# Engineering a nanobody against a BppU N-terminal domain-containing protein

The target was a BppU N-terminal domain-containing protein from Streptosporangiaceae.

Target sequence: MAGIYRLKIDQGSTVKRALRWLRNGVPVDLTGAKARMEIRTSAGGTLLHRLDTINGGLVLGGTDGTIQILIPAAASTAWGTLQGVYDLEVIFPDETVTRLIQGTVAISAEVTTGE

Starting nanobody, numbered sequentially rather than by an antibody scheme: EVQLLESGGGLVQAGDSLRLSCAASGRTISRYDMGWFRQAPGKEREFVAAILVINGDTYYADSVKGRFTISRDNAKNTVYLQMNSLKPEDTAIYYCAAASDIIIDPSPRARYFNYWGQGTQVTVSS

Here is the predicted structure of the unmutated complex.
Amino acid sequence: MAGIYRLKIDQGSTVKRALRWLRNGVPVDLTGAKARMEIRTSAGGTLLHRLDTINGGLVLGGTDGTIQILIPAAASTAWGTLQGVYDLEVIFPDETVTRLIQGTVAISAEVTTGE
Amino acid sequence: EVQLLESGGGLVQAGDSLRLSCAASGRTISRYDMGWFRQAPGKEREFVAAILVINGDTYYADSVKGRFTISRDNAKNTVYLQMNSLKPEDTAIYYCAAASDIIIDPSPRARYFNYWGQGTQVTVSS
Repeated sequence: MAGIYRLKIDQGSTVKRALRWLRNGVPVDLTGAKARMEIRTSAGGTLLHRLDTINGGLVLGGTDGTIQILIPAAASTAWGTLQGVYDLEVIFPDETVTRLIQGTVAISAEVTTGE
Repeated sequence: EVQLLESGGGLVQAGDSLRLSCAASGRTISRYDMGWFRQAPGKEREFVAAILVINGDTYYADSVKGRFTISRDNAKNTVYLQMNSLKPEDTAIYYCAAASDIIIDPSPRARYFNYWGQGTQVTVSS
């Protein structure tokens, strides 16, 4: 039951997207959890990029139930333009895995001189 | 930062309809969860409706389900609240709100919204 979230990125921009996970109005406690987000060409396709709680692309907010997706501008520049799909999974200390969101990701060139 | 301005309030009779508008400036609303809240005199601000970024889902307080509809027009950077079959108990100041955190599995509460309009008065006479 992953939520659909389409992620659109302008190349060379810093990305900060904050999610807040609630259950019955109460923040989900993410203390001790891990998270991972893989961007692929298609479901089951080639891995393009990975964000997680180890490499700093995902930051969890403990008892506040927050998840930040962080892509530095240098990373989106280096990645170039792309179209892909992703999901974001949270792994709890008891090894329960929840796929929280999924969708498309698109990085497009920023047209500053376009006519 | 997003700035929100409500309009469309007024004095109406029970059974009437009104449409509230919330014009946003400064930022596009397509990246924000948007909501409507209301506050009657002497009461706490209460949730009315929300339209979320995740799935585009809409949520309503039980007291307004079937009568009120929230919608968004990204081209006009505007959120609407269509209010049908109005009752005297709908009398309140109605506030538009935006949340910069995208809410998953929502039970929208005022504390999760960090941008607020100044409000528009709706008065429903019996």

Every structure and every effect on binding described here was predicted by computer, not measured.

## CDR3 and the strand around target Arg20

The first mutant, D101Y, came out ahead of the starting design in the prediction and became the running best. In the binder's CDR3 loop, Asp101 had formed a salt bridge with target Arg20. Tyrosine gave up that charge pair but still lay against Arg20, and also reached target Ala18, Leu19 and Thr66. Covering this patch with a broad ring was apparently worth more than the salt bridge.

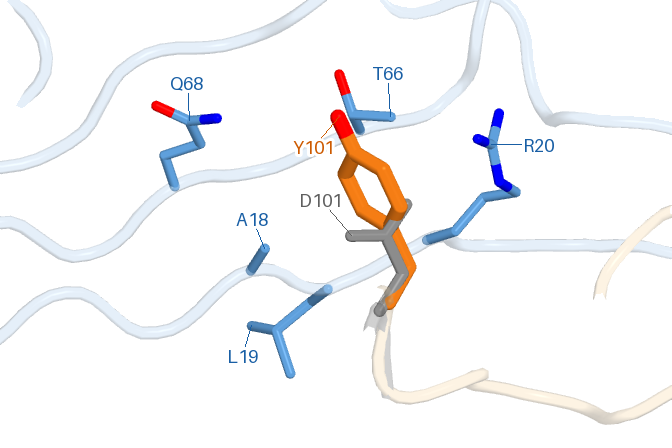
D101Y beside target Ala18, Leu19, Arg20, Thr66 and Gln68, with the old side chain gray, the new one orange and target residues blue. Only one of the repeated predictions is pictured each time, with dashes for its possible hydrogen bonds; only those that persist from model to model count as bonds in the text.

S107I/Y112R was predicted to be severely damaging. Binder Ser107 had only grazed the target, whereas Tyr112 had rested on target Arg20 and Leu22 and hydrogen-bonded to the backbone of Gly25. The mutant could not be placed reliably, so its contacts were unknown. Putting a positive charge near Arg20 was a plausible cause, although the two swaps could not be separated.

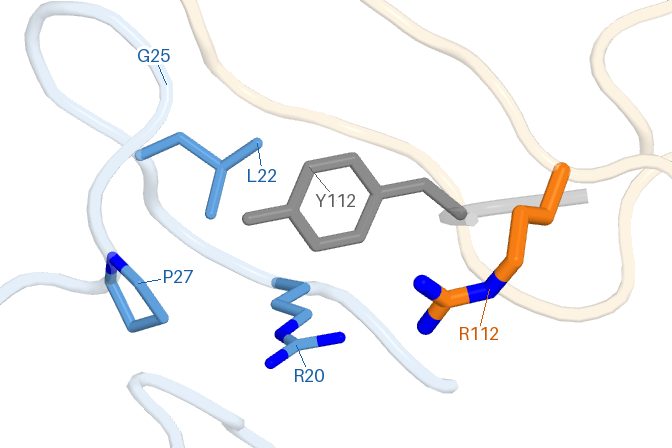
Y112R near target Arg20, Leu22, Gly25 and Pro27.

The pair I103E/Y112S fell far behind the running best in the prediction, again without a dependable model of the complex. Binder Ile103 and Tyr112 had both leaned on target Arg20 and Leu22. Since an arginine offers a hydrocarbon stem as well as a charge, these target residues could form a largely nonpolar surface, which a charged glutamate and a small serine probably covered poorly.

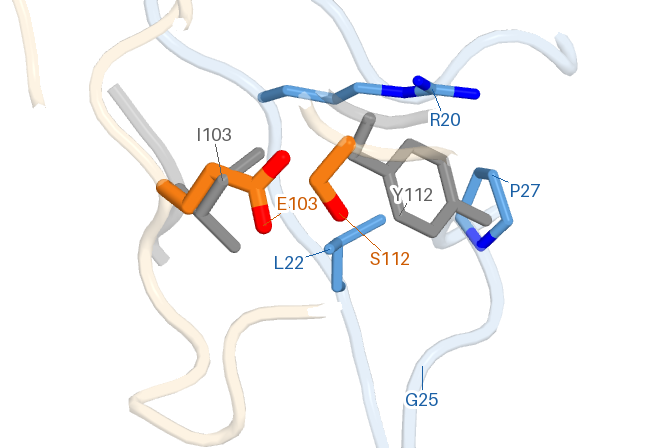
I103E/Y112S with target Arg20, Leu22, Gly25 and Pro27.

With Y101S/Y112F, the nanobody underperformed in silico. Its Ser101 reached only target Ala18, abandoning most of the tyrosine's patch. Binder Phe112 stayed against target Arg20 and Leu22 and added Pro27, but lost the hydrogen bond to Gly25. The shrunken contact at position 101 seemed the likelier cost, though either swap could have contributed.

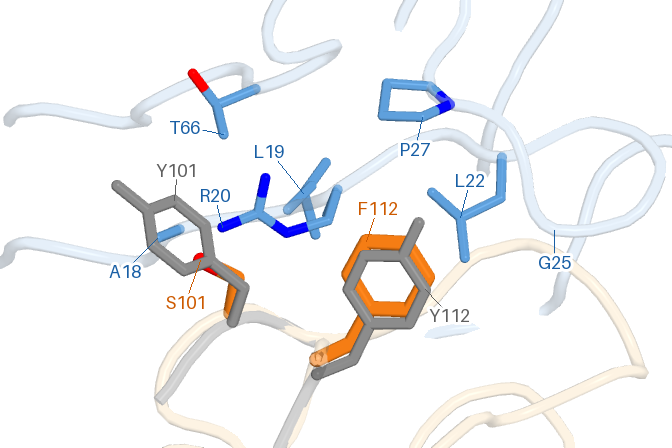
Y101S/Y112F among target Ala18, Leu19, Arg20, Leu22, Gly25, Pro27 and Thr66.

## From target Tyr5 to the loop beyond Leu22

I102L/P106S was computed to be favorable, and both swaps joined D101Y in the running best. Binder Leu102 preserved the backbone hydrogen bonds to target Ala18 and Arg20 and the packing against Tyr5, though in this model it no longer rested on Leu19. Binder Pro106 had made no lasting contact, but serine there touched target Leu22 and hydrogen-bonded to the backbone of Gly25.

The neighbors adjusted too. Binder Asn55 settled against target Gly3, and binder Tyr101 exchanged its contact with target Arg20 for a hydrogen bond to Gln68. Binder Arg31 came away from target Arg17, while binder Tyr112 lost its bond to target Gly25. Serine has a hydroxyl and a backbone NH that proline lacks, which might explain the gain, but neither swap was tested alone.

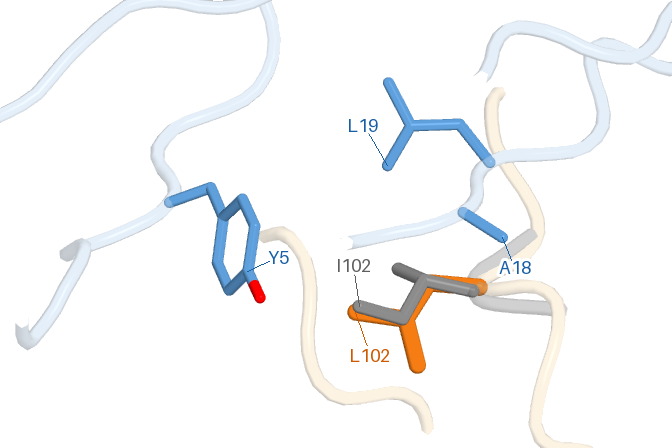
I102L next to target Tyr5, Ala18 and Leu19.

Next came D105E/S107R, which outperformed the running best in silico and was carried forward. Binder Asp105 had both touched and hydrogen-bonded to target Trp21. Glutamate, longer by one methylene, did the same and also reached target Arg23, lying against it and forming a salt bridge. Nearby, binder Ile103 gained contact with target Arg20, and binder Ser106 gained a hydrogen bond to the backbone of target Leu22. Position 107 merely brushed Leu22 before and after, so the contacts suggested, without proving, that the longer acid mattered more.

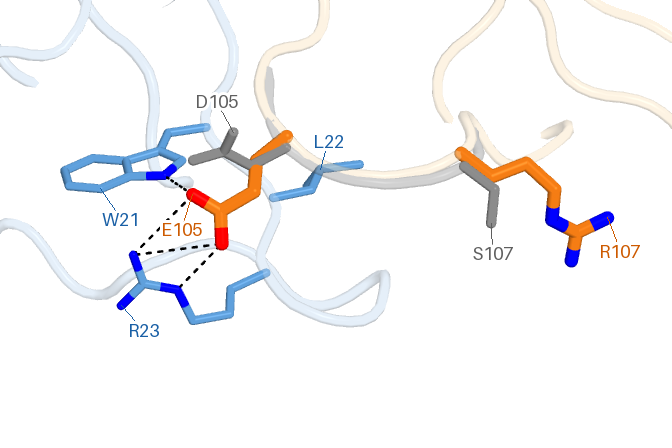
D105E/S107R alongside target Trp21, Leu22 and Arg23.

## The hydrophobic patch at target Trp21 and the interface rim

The mutant I104V/Y112H was predicted to be tolerated, with no clear change, and was not adopted. Binder Ile104 had sat among target Leu19, Trp21, Leu100 and Ile101 while its backbone bonded to Arg20 and Leu22. Valine kept all of this except the Leu19 contact. Binder Leu102, which touched Leu19 in the running best, also drew away from it. Binder His112 rested on target Arg20 and Leu22 as tyrosine had, suggesting that a smaller ring could serve in this setting.

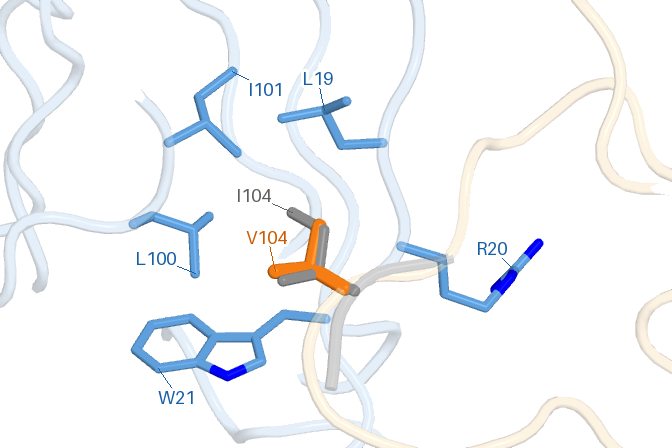
I104V amid target Leu19, Arg20, Trp21, Leu100 and Ile101.

G56D/I104V came out about level in the prediction, leaving the running best in place. Neither glycine nor aspartate at binder position 56, in CDR2, engaged the target consistently. Binder Val104 again held the backbone bonds, this time keeping target Leu19, Leu100 and Ile101 but missing Trp21. The patch seemed to accept a slightly smaller branched side chain.

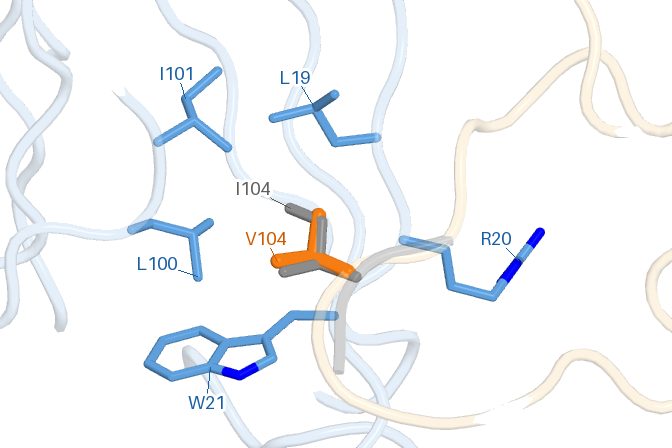
I104V with target Leu19, Arg20, Trp21, Leu100 and Ile101 around it.

The combination R109N/Y112H was computed to be unfavorable. Binder Arg109 had made only glancing contact with target Asn24 and Gly25, and asparagine made none that persisted. Binder His112 kept target Leu22 but here lost Arg20. Because histidine had been tolerated earlier, the cost might have come from removing Arg109 or from the pairing; these modest contact changes did not settle which.

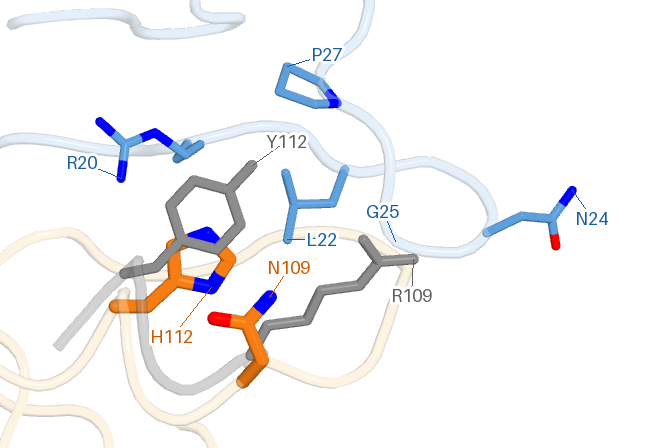
R109N/Y112H near target Arg20, Leu22, Asn24, Gly25 and Pro27.

## Along the target strand, from Ala18 into the adjoining loop

Y101R/Y112H underperformed by a wide margin in silico. Binder Arg101 still covered target Ala18, Leu19 and Thr66, but it lost the hydrogen bond to Gln68 and brought its positive charge up against Arg20. Binder His112 left target Leu22 and scarcely reached Arg20. Packing was also lost between binder Ile104 and target Ile101, and between binder Glu105 and target Arg23. Charge repulsion together with poorer coverage of the strand may have loosened the wider interface.

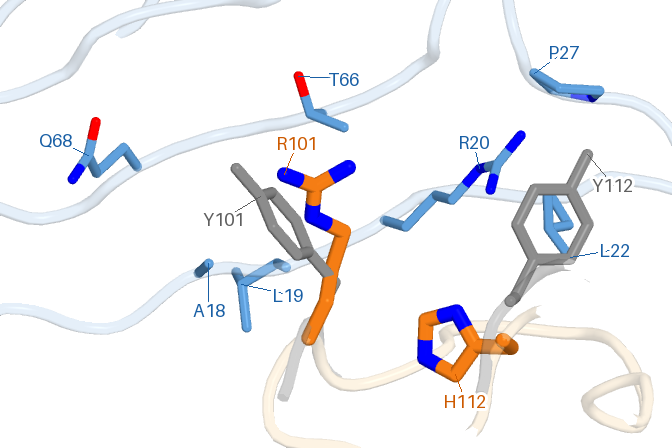
Y101R/Y112H beside target Ala18, Leu19, Arg20, Leu22, Thr66 and Gln68.

For L102Q/S106R, the computed effect was strongly unfavorable, and no trustworthy arrangement of the complex emerged. In the running best, Leu102 had lain against target Tyr5 and Leu19, while Ser106 had hydrogen-bonded to the target backbone at Leu22 and Gly25. A polar amide might have suited the first site poorly, and arginine might have been too bulky for the second, but there were no new contacts to check either idea against.

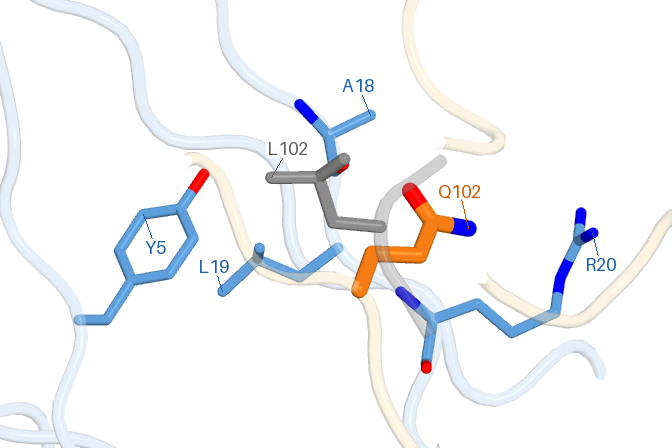
L102Q with target Tyr5, Ala18, Leu19 and Arg20.

Y101D/L102I, which restored two starting residues, came out far behind in the prediction. Binder Asp101 recovered its salt bridge with target Arg20 but surrendered the tyrosine's contacts with Ala18, Leu19, Thr66 and Gln68. Binder Ile102 made the same contacts as leucine, while binder Ile54 and Ile104 both lost touch with target Ile101. Taken with the single swap D101Y, this pointed to the missing ring, although a contribution from position 102 remained possible.

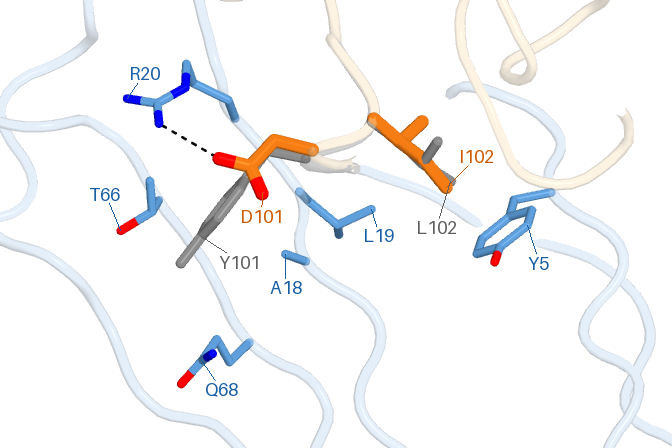
Y101D/L102I among target Tyr5, Ala18, Leu19, Arg20, Thr66 and Gln68.

On its own, I104V was computed to be roughly neutral, and the running best kept its isoleucine. Valine lost the contact with target Trp21 but retained Leu19, Leu100 and Ile101, along with the backbone bonds to Arg20 and Leu22. This isolated what the earlier pairs had implied: one methylene could be removed here at little predicted cost.

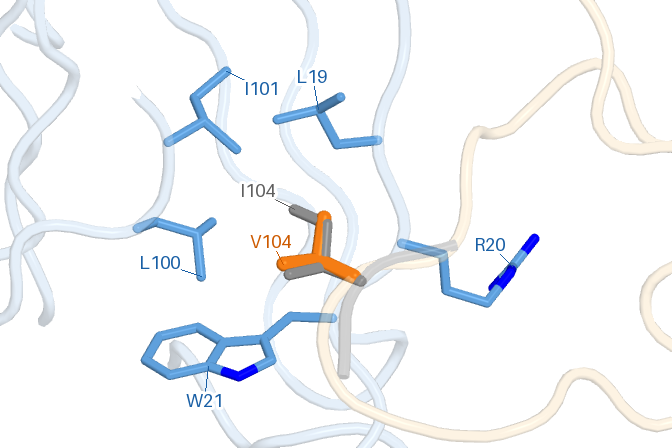
I104V facing target Leu19, Arg20, Trp21, Leu100 and Ile101.

The swaps S100I/S106Y were predicted to be highly damaging. Binder position 100 only skimmed target Ala18 with either residue. At binder position 106, however, tyrosine lay against target Asn24, and the serine's packing on Leu22 and hydrogen bonds to Leu22 and Gly25 disappeared. The adjacent Glu105 lost its hold on target Trp21 and its packing against Arg23. A large ring probably could not fit where serine had approached the target backbone, a reading also consistent with the mutant containing S106R.

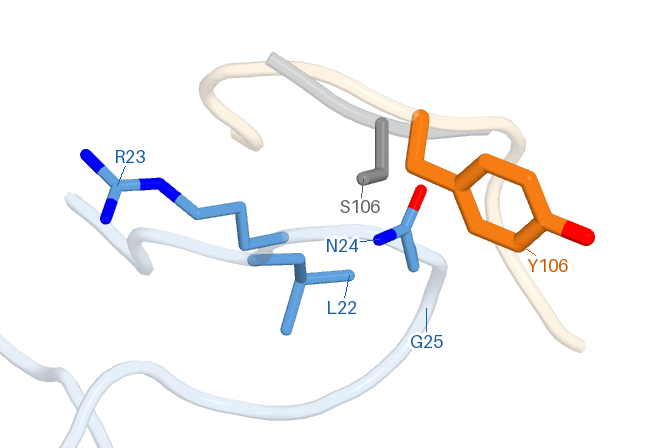
S106Y by target Leu22, Arg23, Asn24 and Gly25.

In silico, E105Q/Y112I greatly underperformed the running best. Binder Gln105 maintained the packing and hydrogen bond with target Trp21, but the neutral amide lost the salt bridge and packing with Arg23. Binder Ile112 hardly met target Arg20 and left Leu22, and binder Ser106 lost a hydrogen bond to that leucine's backbone. A charge pair and an aromatic contact had gone together, so neither could be assigned the whole loss.

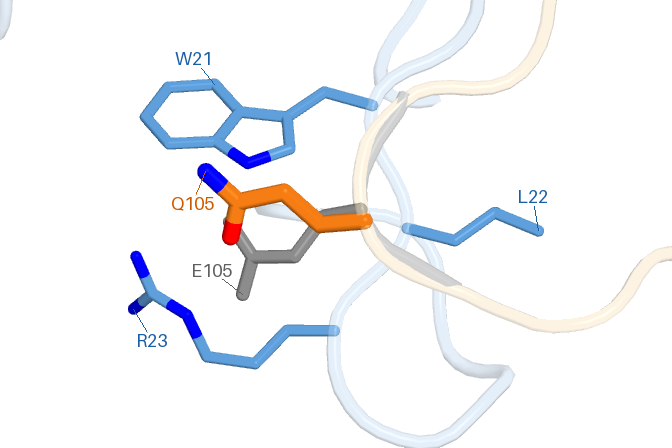
E105Q next to target Trp21, Leu22 and Arg23.

Y101F/I103V was predicted to be tolerated, roughly matching the running best without replacing it. Binder Phe101 covered target Ala18, Leu19 and Thr66 but had no hydroxyl to bond with Gln68. Binder Val103 kept target Leu22 and lost Arg20. The value of Tyr101 therefore seemed to lie mainly in its ring.

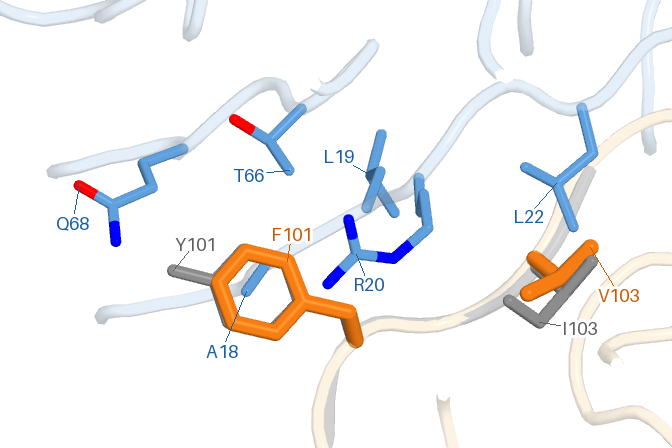
Y101F/I103V alongside target Ala18, Leu19, Arg20, Leu22, Thr66 and Gln68.

The mutant Y101D/E105D came out behind in the prediction. Binder Asp101 paired with target Arg20 and touched Ala18, but no longer reached Leu19, Thr66 or Gln68. Binder Asp105 held target Trp21 yet fell short of Arg23, and binder Ser106 lost a hydrogen bond to the backbone of target Leu22. Both shorter side chains plausibly contributed. The contacts did not clearly explain why the penalty was milder than for Y101D/L102I.

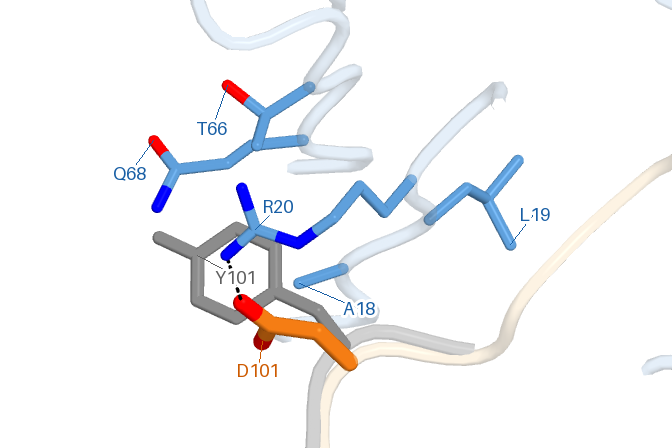
Y101D near target Ala18, Leu19, Arg20, Thr66 and Gln68.

## The interface as a whole

The best design overall carried D101Y/I102L/D105E/P106S/S107R, all in CDR3. It came out far ahead of the starting nanobody in the prediction, and its interface was modelled with confidence.

Final sequence: EVQLLESGGGLVQAGDSLRLSCAASGRTISRYDMGWFRQAPGKEREFVAAILVINGDTYYADSVKGRFTISRDNAKNTVYLQMNSLKPEDTAIYYCAAASYLIIESRPRARYFNYWGQGTQVTVSS

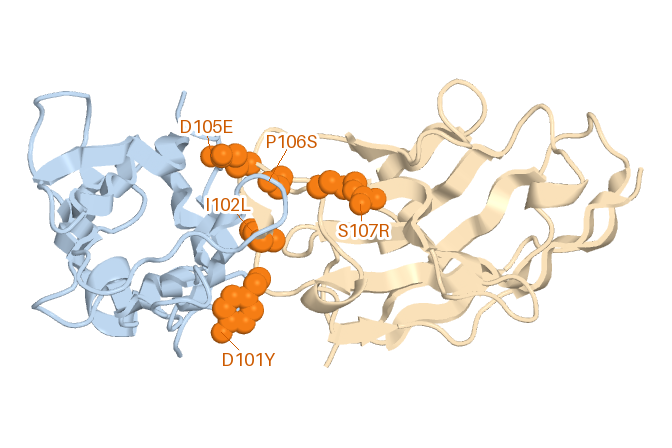
The whole final complex, with the target pale blue, the binder pale orange and side chains that differ from the start as orange spheres.

The predictions favored a CDR3 running along the target strand from Ala18 to Leu22, held by backbone hydrogen bonds from binder positions 102, 104 and 106. Binder positions 102 to 104 were best served by aliphatic side chains: leucine at 102, and isoleucine or valine at 103 and 104. In CDR2, Val53, Ile54 and Asn55 met the target's Gly3 to Tyr5 segment, but they were never varied, so their preferences remained unknown.

The clearest preference was for an aromatic ring at binder position 101, over target Ala18, Leu19 and Thr66. On the evidence of paired swaps, the predictions also favored glutamate at 105, long enough to reach target Arg23; a small hydrogen-bonding serine at 106; and a ring at 112 over target Arg20 and Leu22, with tyrosine more dependable than histidine. Binder Arg107 was carried along without a demonstrated role.

The predictions argued against a small or charged residue at binder position 101, even one that formed a salt bridge with target Arg20. With less certainty about each individual swap, they also disfavored polar replacements at 102 or 103, a shortened or neutralized acid at 105, bulk at 106, and loss of the ring at 112.